Antibody Fv variants against Bifidobacterium longum acylphosphatase

The target was acylphosphatase from Bifidobacterium longum.

Target sequence: MRQSANLVRKHIVVTGLVQGVGFRYFTVTQARRLGVQGWVRNCRDGSVELEAQGSSDAVQALVEQLAIGPRWSEVSHVAVHDMPIIDETARAFGVRQ

Starting Fv, numbered sequentially along each chain: VH: QVQLVQSGAEVKKPGASVKVSCKASGYNFTTYSIHWVRQAPGQGLEWIGYIVDIEDTPYYNQKFKNRVTMTRDTSTSTAYMELSRLRSEDTAVYYCARIDMGDFFTPNAMDIWGQGTTLTVSS VL: DIQMTQSPSSLSASVGDRVTITCKASQSLDKFGKKYLNWYQQKPGKAPKLLIYAASTLQSGVPSRFSGSGSGTDFTLTISPVQAEDFATYYCQQGAKLPLTFGAGTKLELK

Co-folded model of the target and the binder:
């Protein structure tokens, strides 16, 4: 039986000019393409916050895309922290809130 | 056939408001933003702002801060721009245009424009 | 805000001429390996029509006598040879940063 040994979950906060520029749609699109589960939202302080769960390689690829950002964004920093895995088996990555 | 069709000409007095509609057809409305651009008689093009399904709030040019409201109705594929506290210098043709938001690295070009809505603000 | 300076404001040409219109941005429009500069043609009483996007790519249906070039802050639209239907006003537009901004326009008139 294949193990989920490479499964990771990360809490990620993206700062900069990242709201109102299609960042959440960009994030959902990239996460779904990479097979990453989780959610993304806009925070009141102007940041974009997400939780991402998937293979270590897929989550790392997502982080690299977030550092680039879409169209009119200007990403200043991407903060990444480990967190416990949760059961996401039936959910596609989506916008929370 | 991809098109944007705008509501008809408006004549308003100073201090009034106007609401212009822009109905989209022939494409997936939710993956394109709608941008509003105006052109005063004999003048160039001035960007007002945009709205798109995937953002909580529209983005407005600071020049129009507190006078413009952009809304949309996805069920009818229609975008709206409302401009309040009208002045004579708001006399212009108002265009809607689309930009593809599904391609995140596009040049952000407006490939399809509405026919324009003429607004005249006079006492 | 990115200011777009377009020159000349008008020019006269004959059918068959080569004309060049320039557009300068106050900041680089190079981003993500792409050039965020677009050109539009507008005839009186009509909406603008996209001619060229990403500085040099012709929009579908646009004749090859139109060409665009440039990078960074300096961009050029060339029409060669000018045809009767090309007498119009031309605008550049930057797509790199909000607010989106346009050049003031160049009116191409028949000599």
């Amino acid at each position: 039986m294949r193990q989920s040994a490479n499964l990771v979950r990360k809490h990620i906060v993206v700062t900069g000019l990242v709201q109102g520029v299609g960042f959440r749609y960009f994030t959902v699109t990239q996460a779904r393409r990479l097979g990453v589960q989780g959610w993304v939202r806009n925070c009141r302080d102007g940041s974009v916050e997400l939780e991402a769960q998937g293979s270590s390689d897929a989550v790392q690829a997502l982080v690299e895309q977030l550092a680039i950002g879409p169209r009119w964004s200007e990403v200043s920093h991407v903060a990444v922290h480990d967190m416990p895995i949760i059961d996401e088996t039936a959910r596609a990555f989506g916008v929370r809130q | 056939q991809v098109q944007l069709v705008q509501s008809g000409a408006e004549v308003k007095k100073p201090g009034a408001s106007v609401k212009v509609s822009c109905k989209a057809s022939g494409y997936n409305f939710t993956t394109y933003s709608i941008h509003w651009v105006r052109q005063a008689p004999g003048q160039g093009l001035e960007w007002i702002g945009y709205i798109v399904d995937i953002e909580d709030t529209p983005y407005y040019n600071q020049k129009f801060k507190n006078r413009v409201t952009m809304t949309r109705d996805t069920s009818t594929s229609t975008a709206y721009m409302e401009l309040s506290r009208l002045r004579s210098e708001d006399t212009a043709v108002y265009y809607c245009a689309r930009i593809d938001m599904g391609d995140f690295f596009t040049p952000n070009a407006m490939d399809i424009w509405g026919q324009g809505t003429t607004l005249t603000v006079s006492s | 805000d990115i200011q777009m300076t377009q020159s000349p404001s008008s020019l006269s040409a004959s059918v068959g001429d080569r004309v060049t219109i320039t557009c300068k941005a106050s900041q680089s429009l190079d981003k993500f390996g792409k050039k965020y500069l677009n050109w539009y043609q507008q005839k009186p009483g009509k909406a603008p029509k996209l001619l060229i996007y990403a500085a040099s790519t012709l929009q579908s249906g646009v004749p090859s006598r139109f060409s665009g070039s440039g990078s960074g802050t300096d961009f050029t639209l060339t029409i060669s040879p000018v045809q009767a239907e090309d007498f119009a006003t031309y605008y550049c537009q930057q797509g790199a940063k909000l607010p989106l901004t346009f050049g003031a326009g160049t009116k191409l008139e028949l000599k």

All structures and binding changes here are computational predictions, and none was measured in an experiment.

Round 1 made two mutations in CDR-H3, heavy-chain Asp100 to Tyr and Phe105 to Arg. The model said the pair greatly strengthened the interface. Phe105 had made no lasting contact, whereas Arg105 lay against target Phe26 and Ile68 and hydrogen-bonded to target Gln65 and the Gly69 backbone. Tyr100 only grazed target Arg71, to which the Asp100 backbone had bonded. That arginine gained a salt bridge from heavy-chain Asp103, a backbone hydrogen bond from heavy-chain Thr106 and packing from light-chain Tyr36, while heavy-chain Asn108 lost its bond to it and its contact with target Trp72. Neither mutation could be credited alone, and both were carried forward as the new parent.

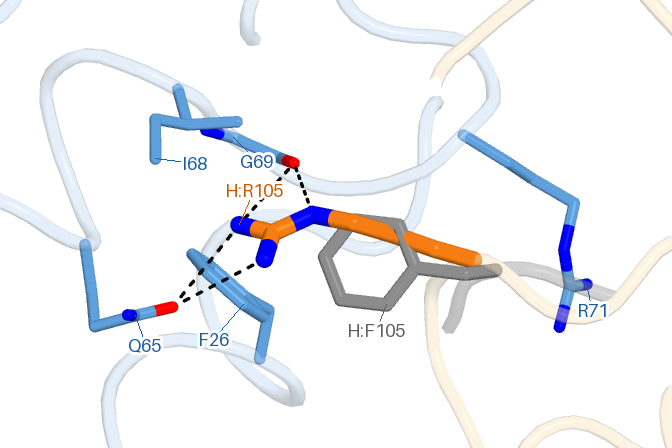
Heavy-chain Phe105 to Arg, with the old side chain gray, the new one orange, and target Phe26, Gln65, Ile68, Gly69 and Arg71 blue. The close-ups each come from a single predicted structure, whose polar contacts are dashed; some don't hold up in repeat predictions, and the text doesn't count them.

Round 2 combined heavy-chain Arg105 to Asn with light-chain Leu98 to Arg in CDR-L3. The predicted interface was far worse than the parent's. No reliable pose emerged, so any explanation rests on the old contacts. Asparagine may have been too short to reach the target residues that Arg105 spanned, and a charged group replaced the leucine that had rested on target Trp72. Either could have been responsible.

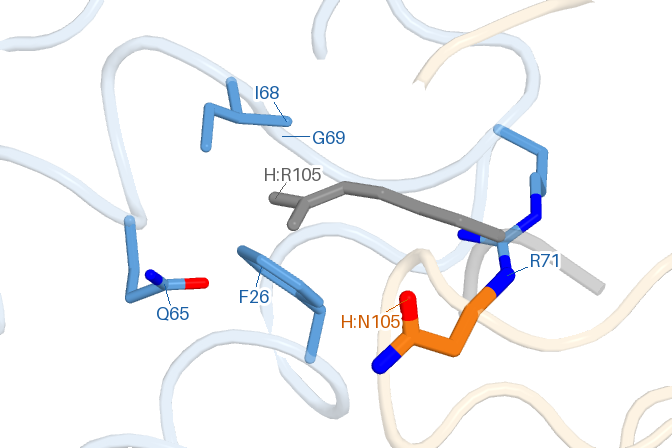
Heavy-chain Arg105 to Asn, with target Phe26, Gln65, Ile68, Gly69 and Arg71.

Round 3 changed heavy-chain Asp103 to Arg in CDR-H3, and the complex was expected to form far less readily than the parent's. Asp103 had held target Arg71 through both its backbone and a salt bridge. The mutant could not be placed with confidence, but swapping a negative charge for a bulky positive one beside that arginine plausibly turned attraction into repulsion.

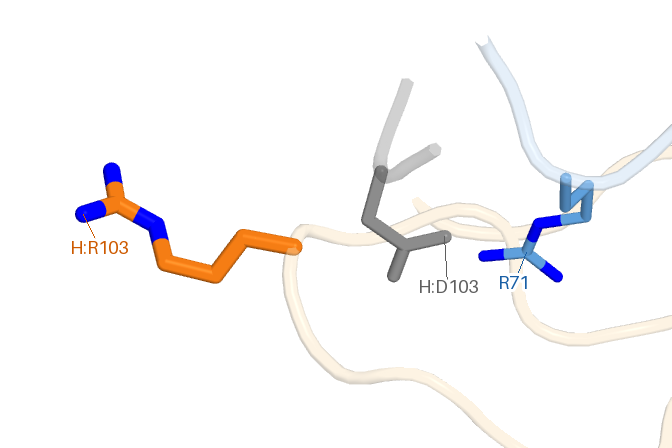
Heavy-chain Asp103 to Arg, with target Arg71.

Round 4 paired heavy-chain Tyr59 to Arg in CDR-H2 with light-chain Lys31 to Arg in CDR-L1. Relative to the parent, this was predicted to strongly disfavor complex formation. Tyr59 had sat against target Gly20, and Lys31 had hydrogen-bonded to the backbone of target Arg71. The new pose was too uncertain to show which mutation did the damage.

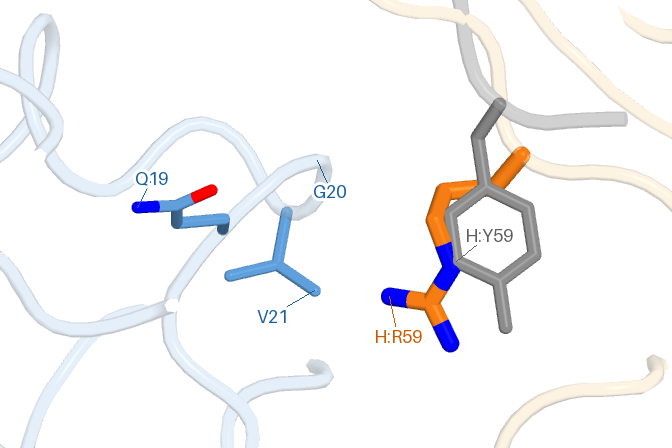
Heavy-chain Tyr59 to Arg, with target Gln19, Gly20 and Val21.

Round 5 tried heavy-chain Arg105 to Met, which the model said weakened the interface. Methionine still touched target Ile68 but no longer Phe26, and the hydrogen bonds to target Gln65 and Gly69 disappeared. The salt bridge from heavy-chain Asp103 to target Arg71 went too. The flexible, nonpolar side chain apparently offered too little packing to make up for the polar contacts it gave away.

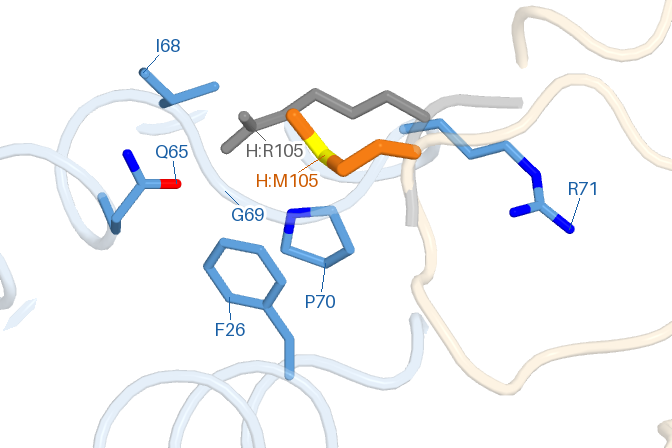
Heavy-chain Arg105 to Met, with target Phe26, Gln65 and Ile68 through Arg71.

Round 6 changed heavy-chain Asn108 to Asp in CDR-H3. The computed interface was better than the parent's. Asn108 had only brushed target Arg71, while the similarly sized aspartate formed a salt bridge with it, which probably explains the gain even though heavy-chain Asp103 lost its own bridge. Elsewhere, heavy-chain Tyr59 reached target Leu17, and heavy-chain Phe104 traded contact with target Thr29 for Gly22. This variant became the parent.

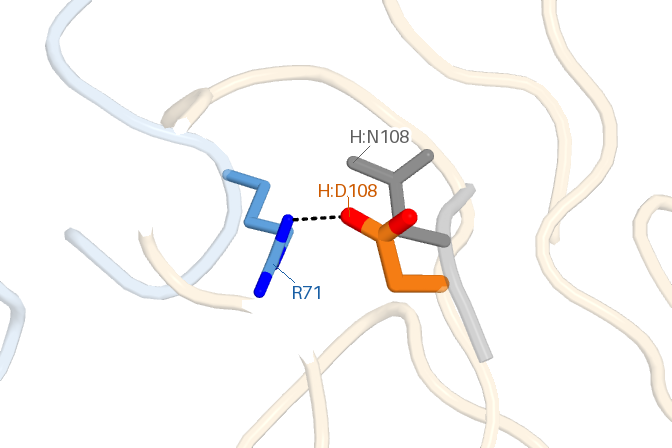
Heavy-chain Asn108 to Asp, with target Arg71.

Round 7 applied heavy-chain Arg105 to Met to this new parent, and the complex was predicted to form less readily. This time methionine kept target Phe26 and let go of Ile68, again without arginine's hydrogen bonds. The backbones of heavy-chain Tyr100 and Asp103 also lost their bonds to target Arg71, and heavy-chain Phe104 exchanged target Phe26 for Val21, suggesting that the mutation unsettled the wider loop.

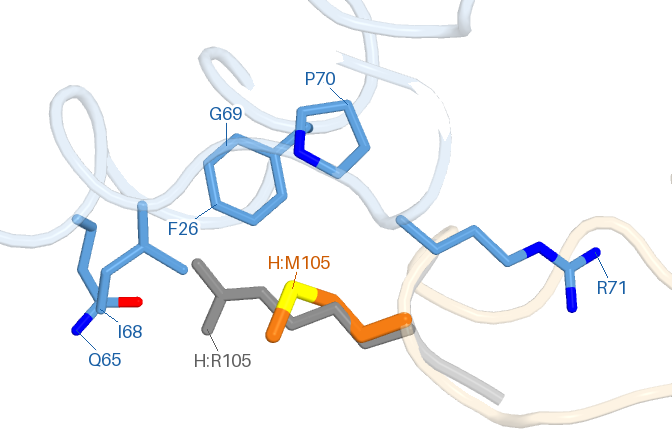
Heavy-chain Arg105 to Met, with target Phe26, Gln65 and Ile68 through Arg71.

Round 8 made two mutations in CDR-H2, heavy-chain Tyr50 to Phe and Asp53 to Ile. Relative to the parent, they seemed to favor complex formation in the model. Phe50 stayed on target Trp72 but, lacking the hydroxyl, dropped the hydrogen bond to the target Gly20 backbone. Heavy-chain position 53 had no stable contact before or after. Nearby, heavy-chain Val52 gained contact with target Gly22, and heavy-chain Glu55 left target Gly20 and Val21 to pack against Arg24 and bond to its backbone. The benefit may have come from the loop settling differently, though neither mutation was tested alone. Both joined the parent.

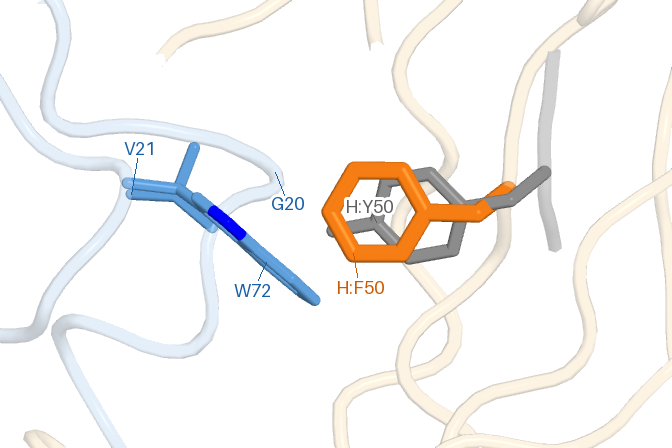
Heavy-chain Tyr50 to Phe, with target Gly20, Val21 and Trp72.

Round 9 combined heavy-chain Thr106 to Val in CDR-H3 with light-chain Leu100 to Ile in CDR-L3. The model said the interface was about as strong as before. Val106 kept the hydrogen bond to target Arg71, which came from the binder's backbone and needed no threonine hydroxyl. Ile100 covered target Trp72 as leucine had. The parent was left unchanged.

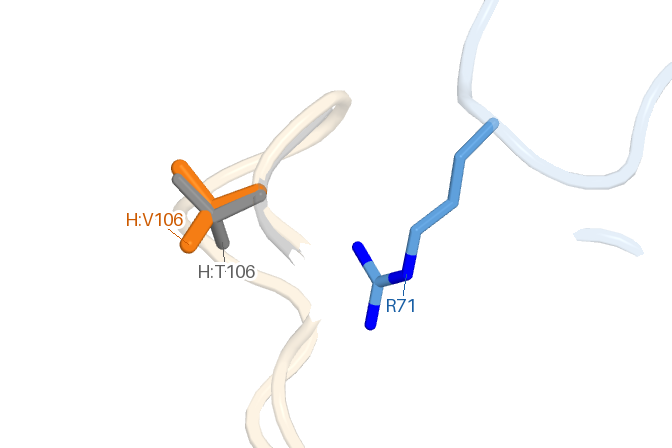
Heavy-chain Thr106 to Val, with target Arg71.

Round 10 changed heavy-chain Asp103 to Phe and Phe104 to Tyr in CDR-H3. The predicted interface fell far below the parent's. Phe104 had nestled among target Tyr25, Phe26, Thr29 and Pro70 while its backbone bonded to Arg71. In the mutant, Phe103 took over much of that patch, Tyr104 had no settled contact, and neither bonded to target Arg71. Heavy-chain Arg105 also came off target Phe26 and Gln65. Filling the patch from the neighboring position seems to have pulled the loop out of register.

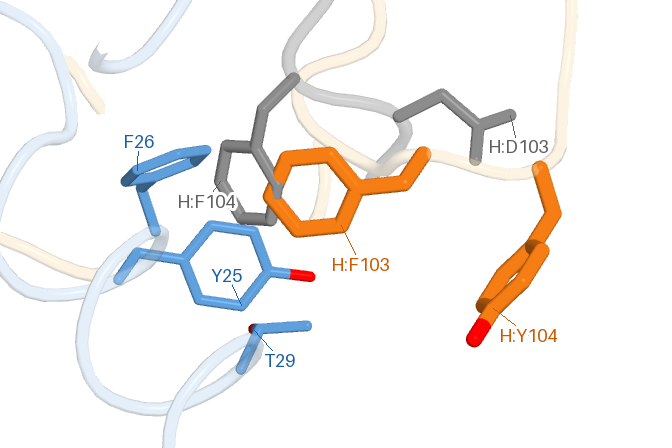
Heavy-chain Asp103 to Phe and Phe104 to Tyr, with the old binder overlaid on the new pose beside target Tyr25, Phe26 and Thr29.

Round 11 took heavy-chain Arg105 to Phe, the starting residue, and the complex was expected to form about as readily as the parent's. Phenylalanine lost the hydrogen bonds but now rested on both target Phe26 and Ile68, which methionine had not managed. A broad ring apparently could stand in for arginine here, a good reason not to assign the round 1 gain to Arg105 alone. The parent kept arginine.

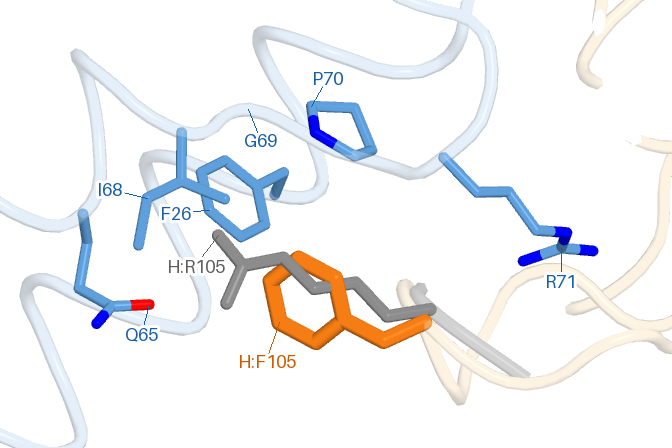
Heavy-chain Arg105 to Phe, with target Phe26, Gln65 and Ile68 through Arg71.

Round 12 tried heavy-chain Arg105 to Tyr, which seemed to leave predicted complex formation about level with the parent. Tyrosine lay along target Ile68 through Arg71 and kept the Gly69 backbone bond, giving up target Phe26 and Gln65. The salt bridges from heavy-chain Glu55 to target Arg24 and heavy-chain Asp108 to target Arg71 were lost, perhaps offset by the ring's packing. The mutation was not kept.

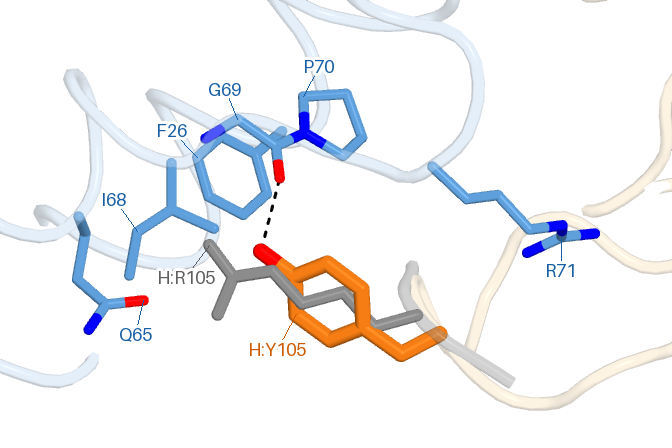
Heavy-chain Arg105 to Tyr, with target Phe26, Gln65 and Ile68 through Arg71.

Round 13 changed light-chain Tyr36 to Arg in CDR-L1, and the model said it weakened the interface. A ring that had leaned on target Arg71 became a positive charge next to it. Arg71 lost its salt bridge with heavy-chain Asp108, and its backbone partner switched from heavy-chain Thr106 to Pro107. Repulsion between the arginines was the likely cause.

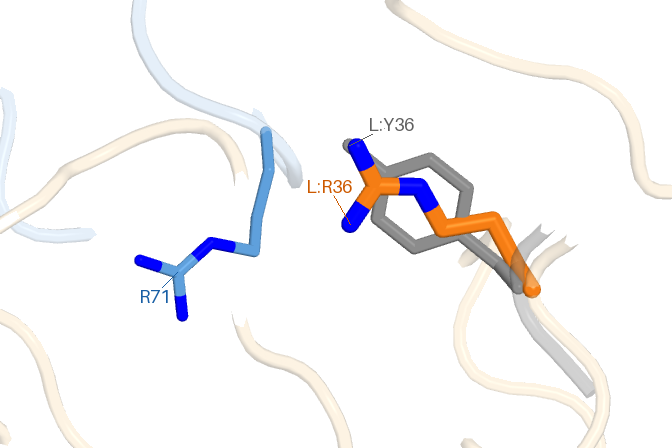
Light-chain Tyr36 to Arg, with target Arg71.

Round 14 paired heavy-chain Thr31 to Ile in CDR-H1 with heavy-chain Arg105 to Phe. The computed interface was roughly equal to the parent's. Threonine and isoleucine alike only skimmed target Tyr25, so the more hydrophobic side chain probably had little to bury. Phe105 again packed against target Phe26 and Ile68. Neither mutation was carried forward.

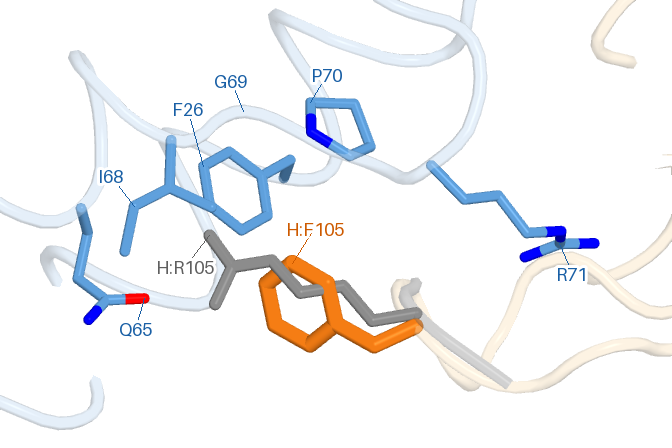
Heavy-chain Arg105 to Phe, with target Phe26, Gln65 and Ile68 through Arg71.

Round 15 changed light-chain Phe32 to Thr in CDR-L1, and the complex was predicted to form far less readily than the parent's. The ring had spanned target Ile68 and Arg71, while threonine made no persistent contact. It was presumably too small and polar to cover that surface.

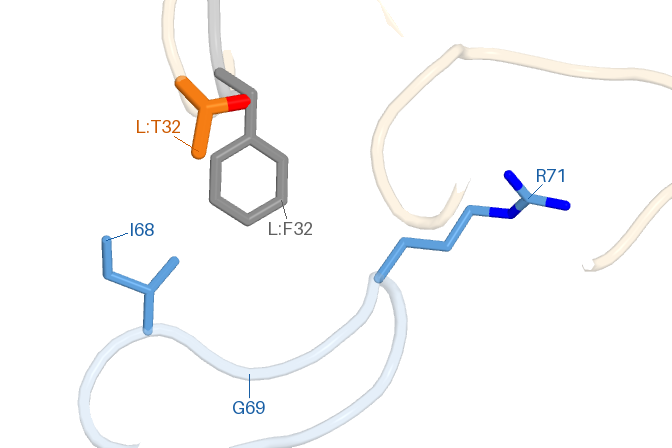
Light-chain Phe32 to Thr, with target Ile68, Gly69 and Arg71.

The best design overall was the round 8 variant, carrying heavy-chain Tyr50 to Phe, Asp53 to Ile, Asp100 to Tyr, Phe105 to Arg and Asn108 to Asp. Its interface was confidently modelled, and its predicted binding ranked far above the start.

Final sequence: VH: QVQLVQSGAEVKKPGASVKVSCKASGYNFTTYSIHWVRQAPGQGLEWIGFIVIIEDTPYYNQKFKNRVTMTRDTSTSTAYMELSRLRSEDTAVYYCARIYMGDFRTPDAMDIWGQGTTLTVSS VL: DIQMTQSPSSLSASVGDRVTITCKASQSLDKFGKKYLNWYQQKPGKAPKLLIYAASTLQSGVPSRFSGSGSGTDFTLTISPVQAEDFATYYCQQGAKLPLTFGAGTKLELK

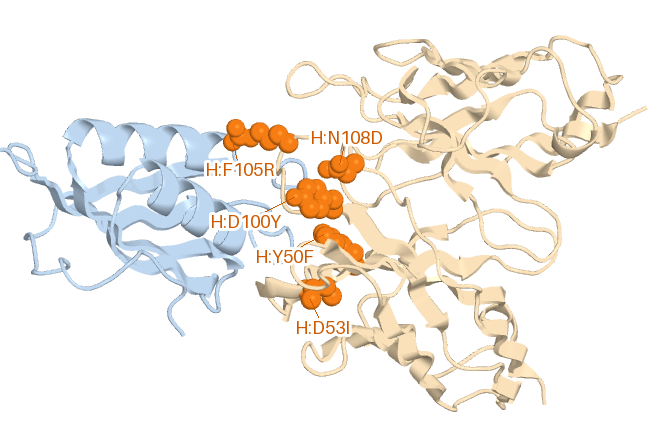
The whole final complex, with the target pale blue, the binder pale orange and side chains that differ from the start as orange spheres.

The predictions favored a binder built around target Arg71 and Trp72. For Arg71, that meant an acid at heavy-chain 108, backbone hydrogen bonds from CDR-H3, and aromatic rings at light-chain 32 and 36. Trp72 sat in a largely nonpolar pocket of heavy-chain His35, Phe50, Ile99 and Met101 and light-chain Leu98 and Leu100, the latter also tolerating isoleucine. Along the target helix, heavy-chain Glu55 paired with Arg24 and the nearby backbone, while heavy-chain Phe104 covered target Tyr25, Phe26 and Thr29. Heavy-chain 105 did about equally well with arginine, phenylalanine or tyrosine.

The predictions argued against methionine at heavy-chain 105, a small polar residue at light-chain 32, and positive charge beside target Arg71 at heavy-chain 103 or light-chain 36. They also disfavored heavy-chain Phe103 with Tyr104, heavy-chain Asn105 with light-chain Arg98, and heavy-chain Arg59 with light-chain Arg31, although those mutations were only tested in pairs.